Engineer: The site is a mostly helical surface where acidic and basic side chains lie among nonpolar ones, so an antibody must pair charges and bury hydrophobic surface together. The target is ribosome-binding factor A from Nevskiaceae.

Target: MKEFPRKLRINTQLQRELSELIVSHLTDPRLEGVSITTVDVAGDLRNATIRVSSLGSDAELAQAVTALHGAVPLLRKALGARLRMRYTPQLHFRADTQIRQADRLTQLIRDAVQSDKKHSPDPDAEPDQD

Starting Fv: VH: EVQLVESGGGLVQPKGSLKLSCAASGFDLSGYDMNWVRQAPGKGLEWVARIQDKVMGYVTYYADSVKDRFTISRDDSQSMLYLQMNNLKTEDTAMYYCVRRPHGYWGQGTSVTVSS VL: DIQMTQSPASLSASVGETVTITCRASGNIYKKLAWFQQKQGKSPQLLVYNANNLFDGVPSRFSGSGSGTQYSLKINSLQPEDFGSYYCQHRSKNSYTFGGGTKLEIK

Structure prediction before any mutation:
Amino acid sequence: MKEFPRKLRINTQLQRELSELIVSHLTDPRLEGVSITTVDVAGDLRNATIRVSSLGSDAELAQAVTALHGAVPLLRKALGARLRMRYTPQLHFRADTQIRQADRLTQLIRDAVQSDKKHSPDPDAEPDQD
Amino acid sequence: EVQLVESGGGLVQPKGSLKLSCAASGFDLSGYDMNWVRQAPGKGLEWVARIQDKVMGYVTYYADSVKDRFTISRDDSQSMLYLQMNNLKTEDTAMYYCVRRPHGYWGQGTSVTVSS
Amino acid sequence: DIQMTQSPASLSASVGETVTITCRASGNIYKKLAWFQQKQGKSPQLLVYNANNLFDGVPSRFSGSGSGTQYSLKINSLQPEDFGSYYCQHRSKNSYTFGGGTKLEIK
């Protein structure tokens, strides 16, 4: 009944708390300028995927993700006192390249639409239909 | 609900001392960095001091204007934050707020007046 | 250390108008910026965090934007209760840095 709203509240809280902890608790210079873009806690509340971005290159962002993975034990310990959960979720950091990928996809869609309006879409990227 | 309640303000003479308290409720104080922020009458906000949470070992930071005169401390078992203010100056006259990082929860403040 | 320059220092506007308050940082602050409202005789209240995230319970007529060194708070359709002072705040590893404030008077 309240699990969907609870998941959304947990995502919002994790984003706020982790954004602060990265600034206040981590000293690795590879993390300067890193921002959390999304948090998605799994349905069982035991795992969270955290996407991050930065203004640097893709290689610098990958180094930042590596630094964040090394900091997971510290981050989870600090989160334990802040979350009202019996189990602090495991943290999985990923580079957020979707802005760049979305821009590229938008351009490809514009080009395809302009060059051929009758082209049928690919059978699609739909997940398993059943 | 998060609540922060400051106390211990008052009138004090220059070079005197005062200890402010902040009672925290509605959350586990040990998980959060805590701050004091002040506001002189008719002026803007000025950060005063910070103390890190238990995981980070309670490291303290001070604004240059109060360094070596003020001491921030906490007692997580009693859910209390403190500010010991020594060698007070008229420029320390302000409303003092207890602030929890990062959500910006603020107490109502306690007034300190330093005057001869 | 990062300096925060807030403008304007004071602003008068009528109910129903739209106003914008700006903050400029002396270096990139990576959207680690919050906006606070302080009504006369009250403690500050958080409006926006991380540059563009509206805090719970804040009316949608408030919005934050910006990146890098330039940030803004926009208030659409001003209401009488919006009177007061507004502060931007950069949060750093060690401390907070506040802008000088903007006093908003509603006529």

Analyst: Every structure and binding effect here is computed, not measured. H: and L: mark the heavy and light chains, each numbered sequentially; residues without a prefix belong to the target.

Engineer: The first candidate carries H:D28T, H:Y32Q and H:P102G. What do they replace?

Analyst: H:D28 grazes A81, H:Y32 lies against R82 and hydrogen-bonds to its backbone, and H:P102 rests on E20. Predicted affinity decreases sharply. No reliable pose emerges, though losing both an aromatic ring and a rigid proline plausibly hurts.

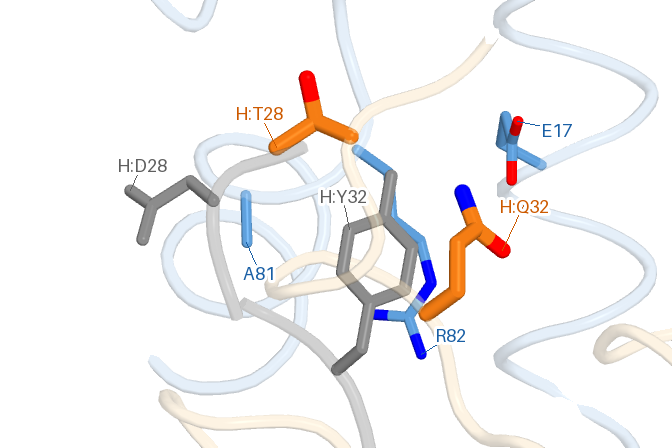
H:Y32Q and H:D28T near E17, A81 and R82, with old side chains gray, new ones orange and target residues blue. Here and below, any dashes link polar atoms that lie close in one sampled model; a bond that most other predictions lack is treated as absent in the text.

Engineer: What about H:V55I with H:M56F, in CDR-H2?

Analyst: H:V55 contacts K77 and A78, and H:M56 contacts H25. The pair is predicted to be strongly deleterious. Both add hydrophobic bulk, but without a dependable pose the cause is unclear.

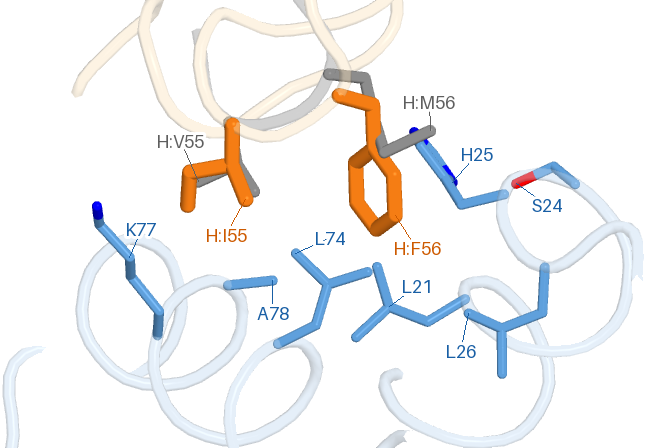
H:M56F and H:V55I with L21, H25, L74, K77 and A78.

Engineer: And H:G31D, L:K32R and L:K93G?

Analyst: The H:G31 backbone hydrogen-bonds to R82. L:K32 meets V23 and bonds to the V34 backbone, while L:K93 skims V23, S24, L26 and T27. This is a large predicted loss. The placement is too uncertain to show whether the new aspartate pairs with R82.

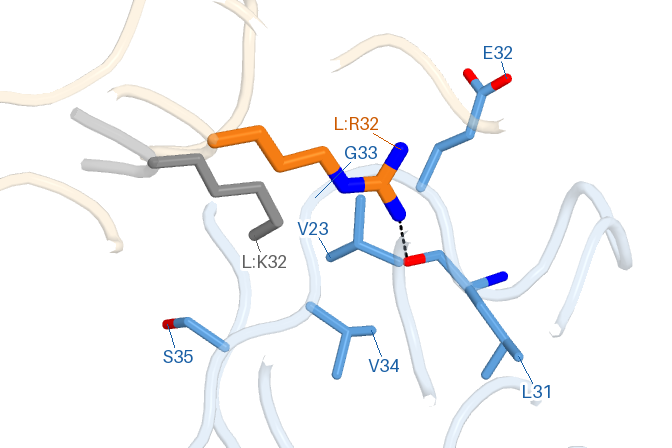
L:K32R with V23, G33, V34 and S35.

Engineer: Suppose H:M56F comes with H:D28K.

Analyst: That changes the H25 contact and reverses a charge beside A81. It is computed to be highly unfavorable, with no trustworthy pose. Nearby R82 might repel the lysine, but neither mutation is isolated.

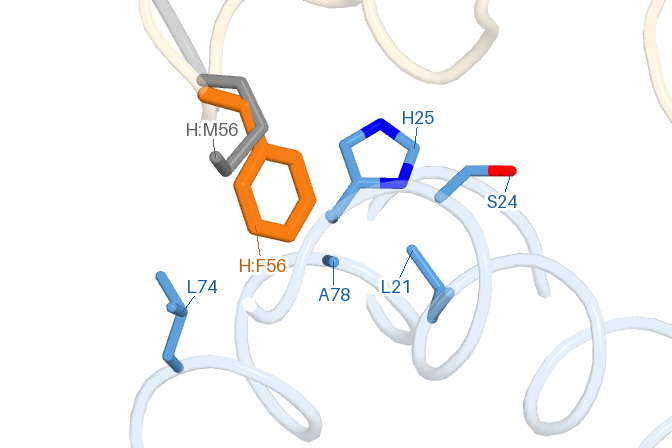
H:M56F with L21, S24, H25, L74 and A78.

Engineer: How about H:M56S, L:Y30G, L:Y49F and L:R91G?

Analyst: The old residues contact H25, the E32–G33 loop, R16 and E20 respectively, the last through a salt bridge. The set is predicted to weaken binding greatly. No pose is convincing; stripping away so much side-chain surface is a likely cause.

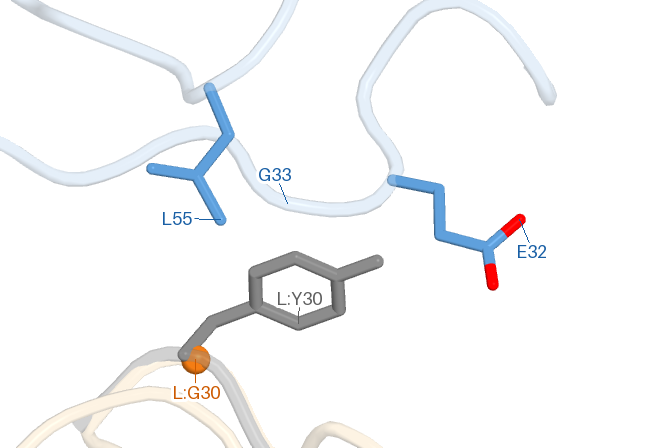
L:Y30G laid onto the parent's pose, near E32, G33 and L55.

Engineer: Take H:G31A, H:Y32H and L:N28D.

Analyst: Both heavy-chain residues hydrogen-bond with R82, and L:N28 brushes target L55. Predicted affinity decreases. The pose is again unreliable, so disruption around R82 is only a guess.

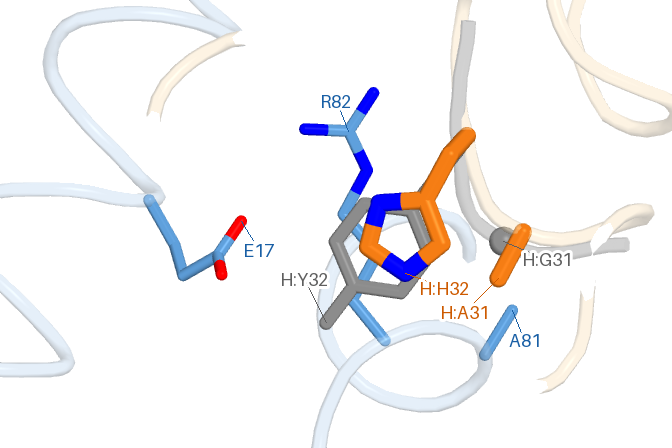
H:G31A and H:Y32H with E17, A81 and R82.

Engineer: What happens with H:R50K, H:P102K and L:K32R?

Analyst: H:R50 just reaches S24, H:P102 sits against E20, and L:K32 engages V23 and V34. The combination is predicted to be severely deleterious. Lysine near E20 might seem complementary, but no credible pose supports that pairing. The parent sequence is still the starting one.

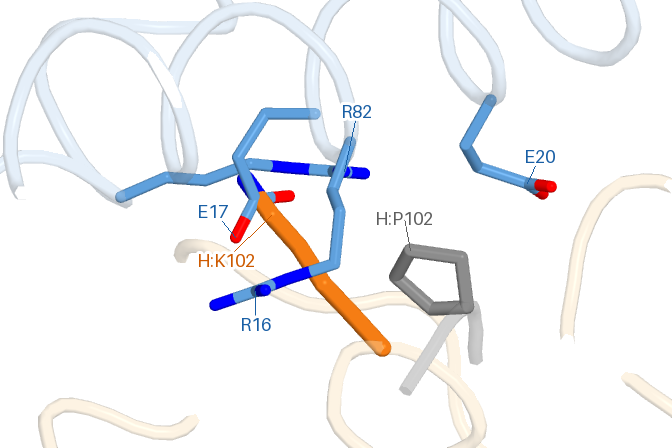
H:P102K laid onto the parent's pose, near R16, E17, E20 and R82.

Engineer: Consider H:L29F, H:D33S, H:M56F and H:R101T.

Analyst: H:L29 has no consistent target contact, and H:D33 lightly meets S24, H25 and R82. H:M56 contacts H25, and H:R101 forms a salt bridge with E20. Together they are predicted to be beneficial, and this becomes the parent sequence.

H:F56 spreads across L21, H25, L74 and A78, a largely nonpolar patch suited to a ring. H:S33 hydrogen-bonds to H25, H:T101 only grazes E20, and H:F29 stays off the target. H:R50 and L:Y96 gain hydrogen bonds to S24 and H:Q52 meets H25, while H:D53 loses its bonds to H25 and R82. Since H:M56F also appears in two predicted losses, its value probably depends on the accompanying mutations.

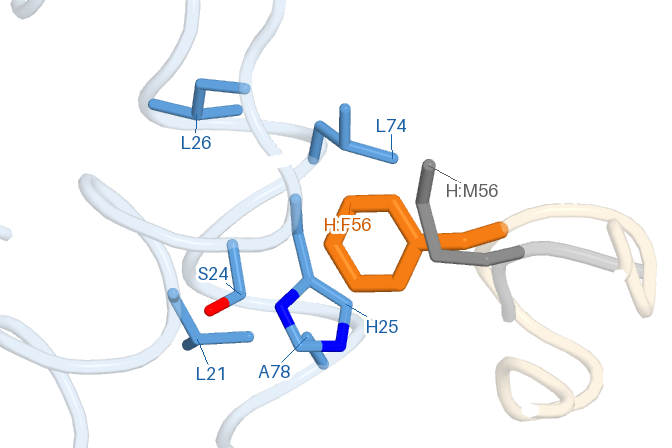
H:M56F with L21, S24, H25, L26, L74 and A78.

Engineer: From there, what do L:Y30F and L:D56T do?

Analyst: L:Y30 lies against G33, and L:D56 makes a salt bridge with R16. The pair is computed to be unfavorable. L:F30 contacts E32 and G33, while L:T56 hydrogen-bonds to R16. Trading a charge pair for a neutral bond may be the cost, although the missing tyrosine hydroxyl could matter too.

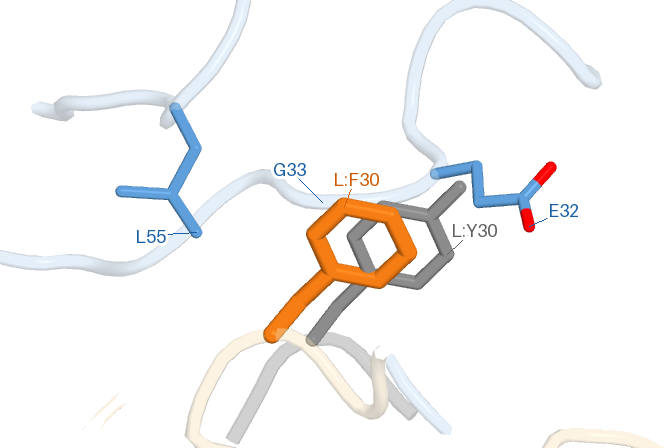
L:Y30F with E32, G33 and L55.

Engineer: And H:D28P with H:V55I?

Analyst: H:D28 grazes A81, and H:V55 contacts L74, K77 and A78. Predicted affinity increases, so both enter the parent sequence. H:P28 settles against R82, H:Y32 regains its bond to the R82 backbone, and L:Y30 reaches E32. H:I55 keeps only K77, so the gain may owe more to proline stiffening CDR-H1, though the two are not separated.

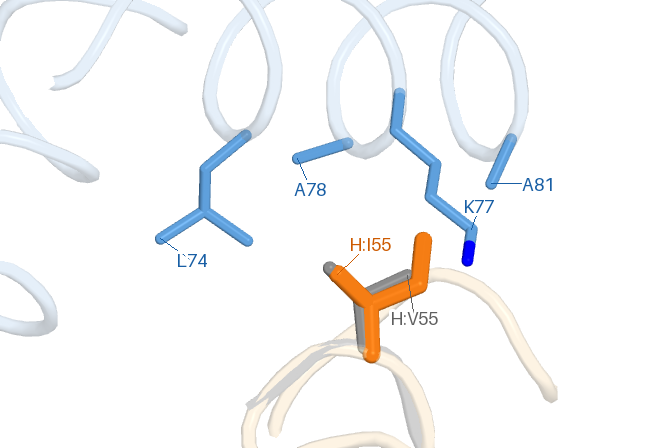
H:V55I with L74, K77, A78 and A81, the old binder laid onto the new pose.

Engineer: What about H:P28K and L:S92G?

Analyst: H:P28 rests on R82, and L:S92 skims V23 and S24. The result is a large predicted loss. H:K28 contacts A81 instead, and L:G92 only brushes V23. A flexible, positive side chain probably fits poorly near R82 and R84, and the glycine may loosen CDR-L3.

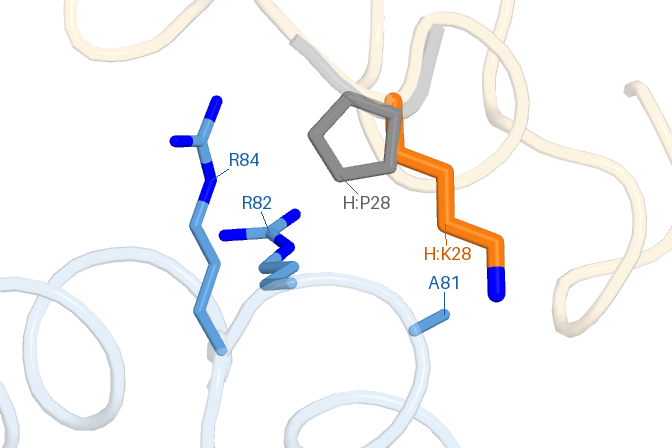
H:P28K with A81, R82 and R84.

Engineer: Suppose we take H:F56M, L:Y30G, L:R91I and L:K93G.

Analyst: H:F56 covers its four-residue patch, and L:Y30 contacts E32, G33 and L55. L:R91 grazes V23, and L:K93 meets T27. These mutations are predicted to weaken binding greatly.

H:M56 retains only H25, L:G30 hardly reaches the loop, and L:G93 loses contact, though L:I91 leans on V23. The pose shifts: H:Y32 meets E17 and H:D53 bonds to H25, but hydrogen bonds from H:Y32, H:S33 and H:Q52 disappear. The two aromatic rings may have helped hold the orientation.

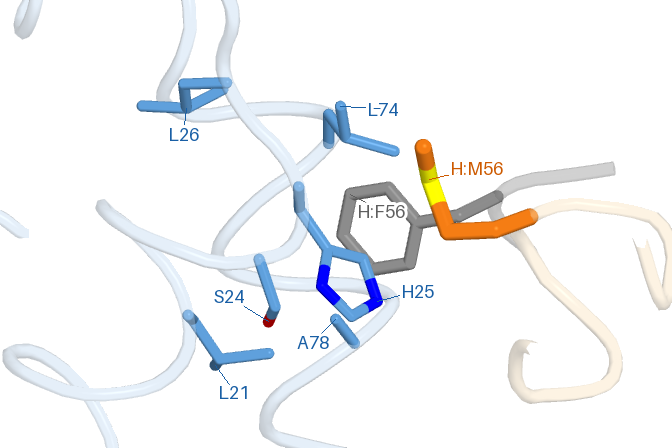
H:F56M with L21, H25, L74 and A78.

Engineer: How do H:P28T, H:Q52N and H:H103R fare?

Analyst: H:P28 contacts R82. H:Q52 lies against H25 and bonds to the S24 backbone, while H:H103 hydrogen-bonds to R16 and E17. The set is predicted to be deleterious.

H:T28 merely skims A81 and R84, H:N52 keeps only the H25 contact, and H:R103 has no lasting partner. L:R91 gains V23, but L:Y30 loses E32 and L:Y96 its bond to S24. Removing the proline is one plausible cause.

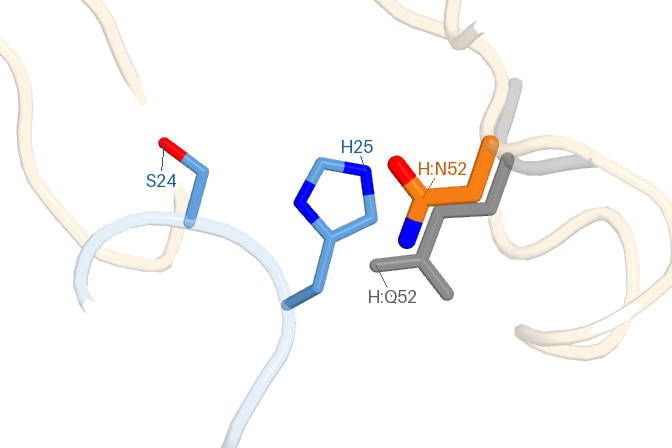
H:Q52N with S24 and H25.

Engineer: And H:Q52N with H:H103G and L:N50T?

Analyst: The heavy-chain residues start with those same contacts, and L:N50 hydrogen-bonds to S19. This is a predicted gain, and all three are kept. H:N52 now hydrogen-bonds to H25 as well as resting against it. H:G103 has no consistent contact, and L:T50 only grazes S19.

With several bonds lost, the contacts do not fully explain the result. Keeping H:P28, or having glycine rather than arginine at H:103, may distinguish it from the previous candidate.

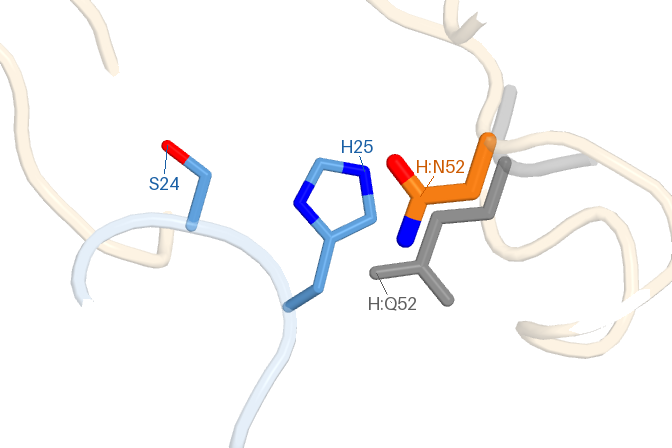
H:Q52N beside target residues S24 and H25.

Engineer: Which design is best overall?

Analyst: That last one, with a large predicted gain over the start and moderate confidence in its interface. It carries H:D28P, H:L29F, H:D33S, H:Q52N, H:V55I, H:M56F, H:R101T, H:H103G and L:N50T.

Final Fv: VH: EVQLVESGGGLVQPKGSLKLSCAASGFPFSGYSMNWVRQAPGKGLEWVARINDKIFGYVTYYADSVKDRFTISRDDSQSMLYLQMNNLKTEDTAMYYCVRTPGGYWGQGTSVTVSS VL: DIQMTQSPASLSASVGETVTITCRASGNIYKKLAWFQQKQGKSPQLLVYTANNLFDGVPSRFSGSGSGTQYSLKINSLQPEDFGSYYCQHRSKNSYTFGGGTKLEIK

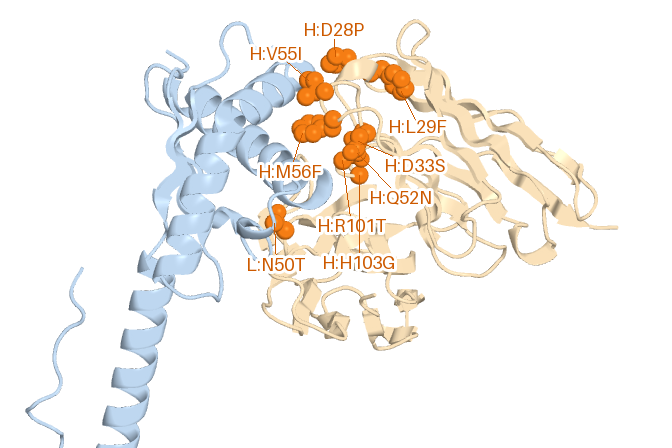
The final complex, with the target pale blue, the binder pale orange and side chains that differ from the start as orange spheres.

Engineer: What does this target want from a binder?

Analyst: The predictions favor an aromatic H:F56 over L21, H25, L74 and A78, together with small polar H:S33 and H:N52 bonding to H25, and aliphatic H:I55 against K77. R82 is met by rigid H:P28, the H:G31 backbone and aromatic H:Y32.

Charges pair through L:D56 with R16 and L:R91 with E20, with H:P102 against both target residues. H:R50 and L:Y96 hydrogen-bond to S24, and L:Y30 covers G33 and L55.

The predictions disfavor lysine at H:28, replacing H:Y32, H:P102 or L:Y30, neutralizing L:D56, and putting glycine into CDR-L3. Every candidate changes several residues, so these preferences are inferred from combinations.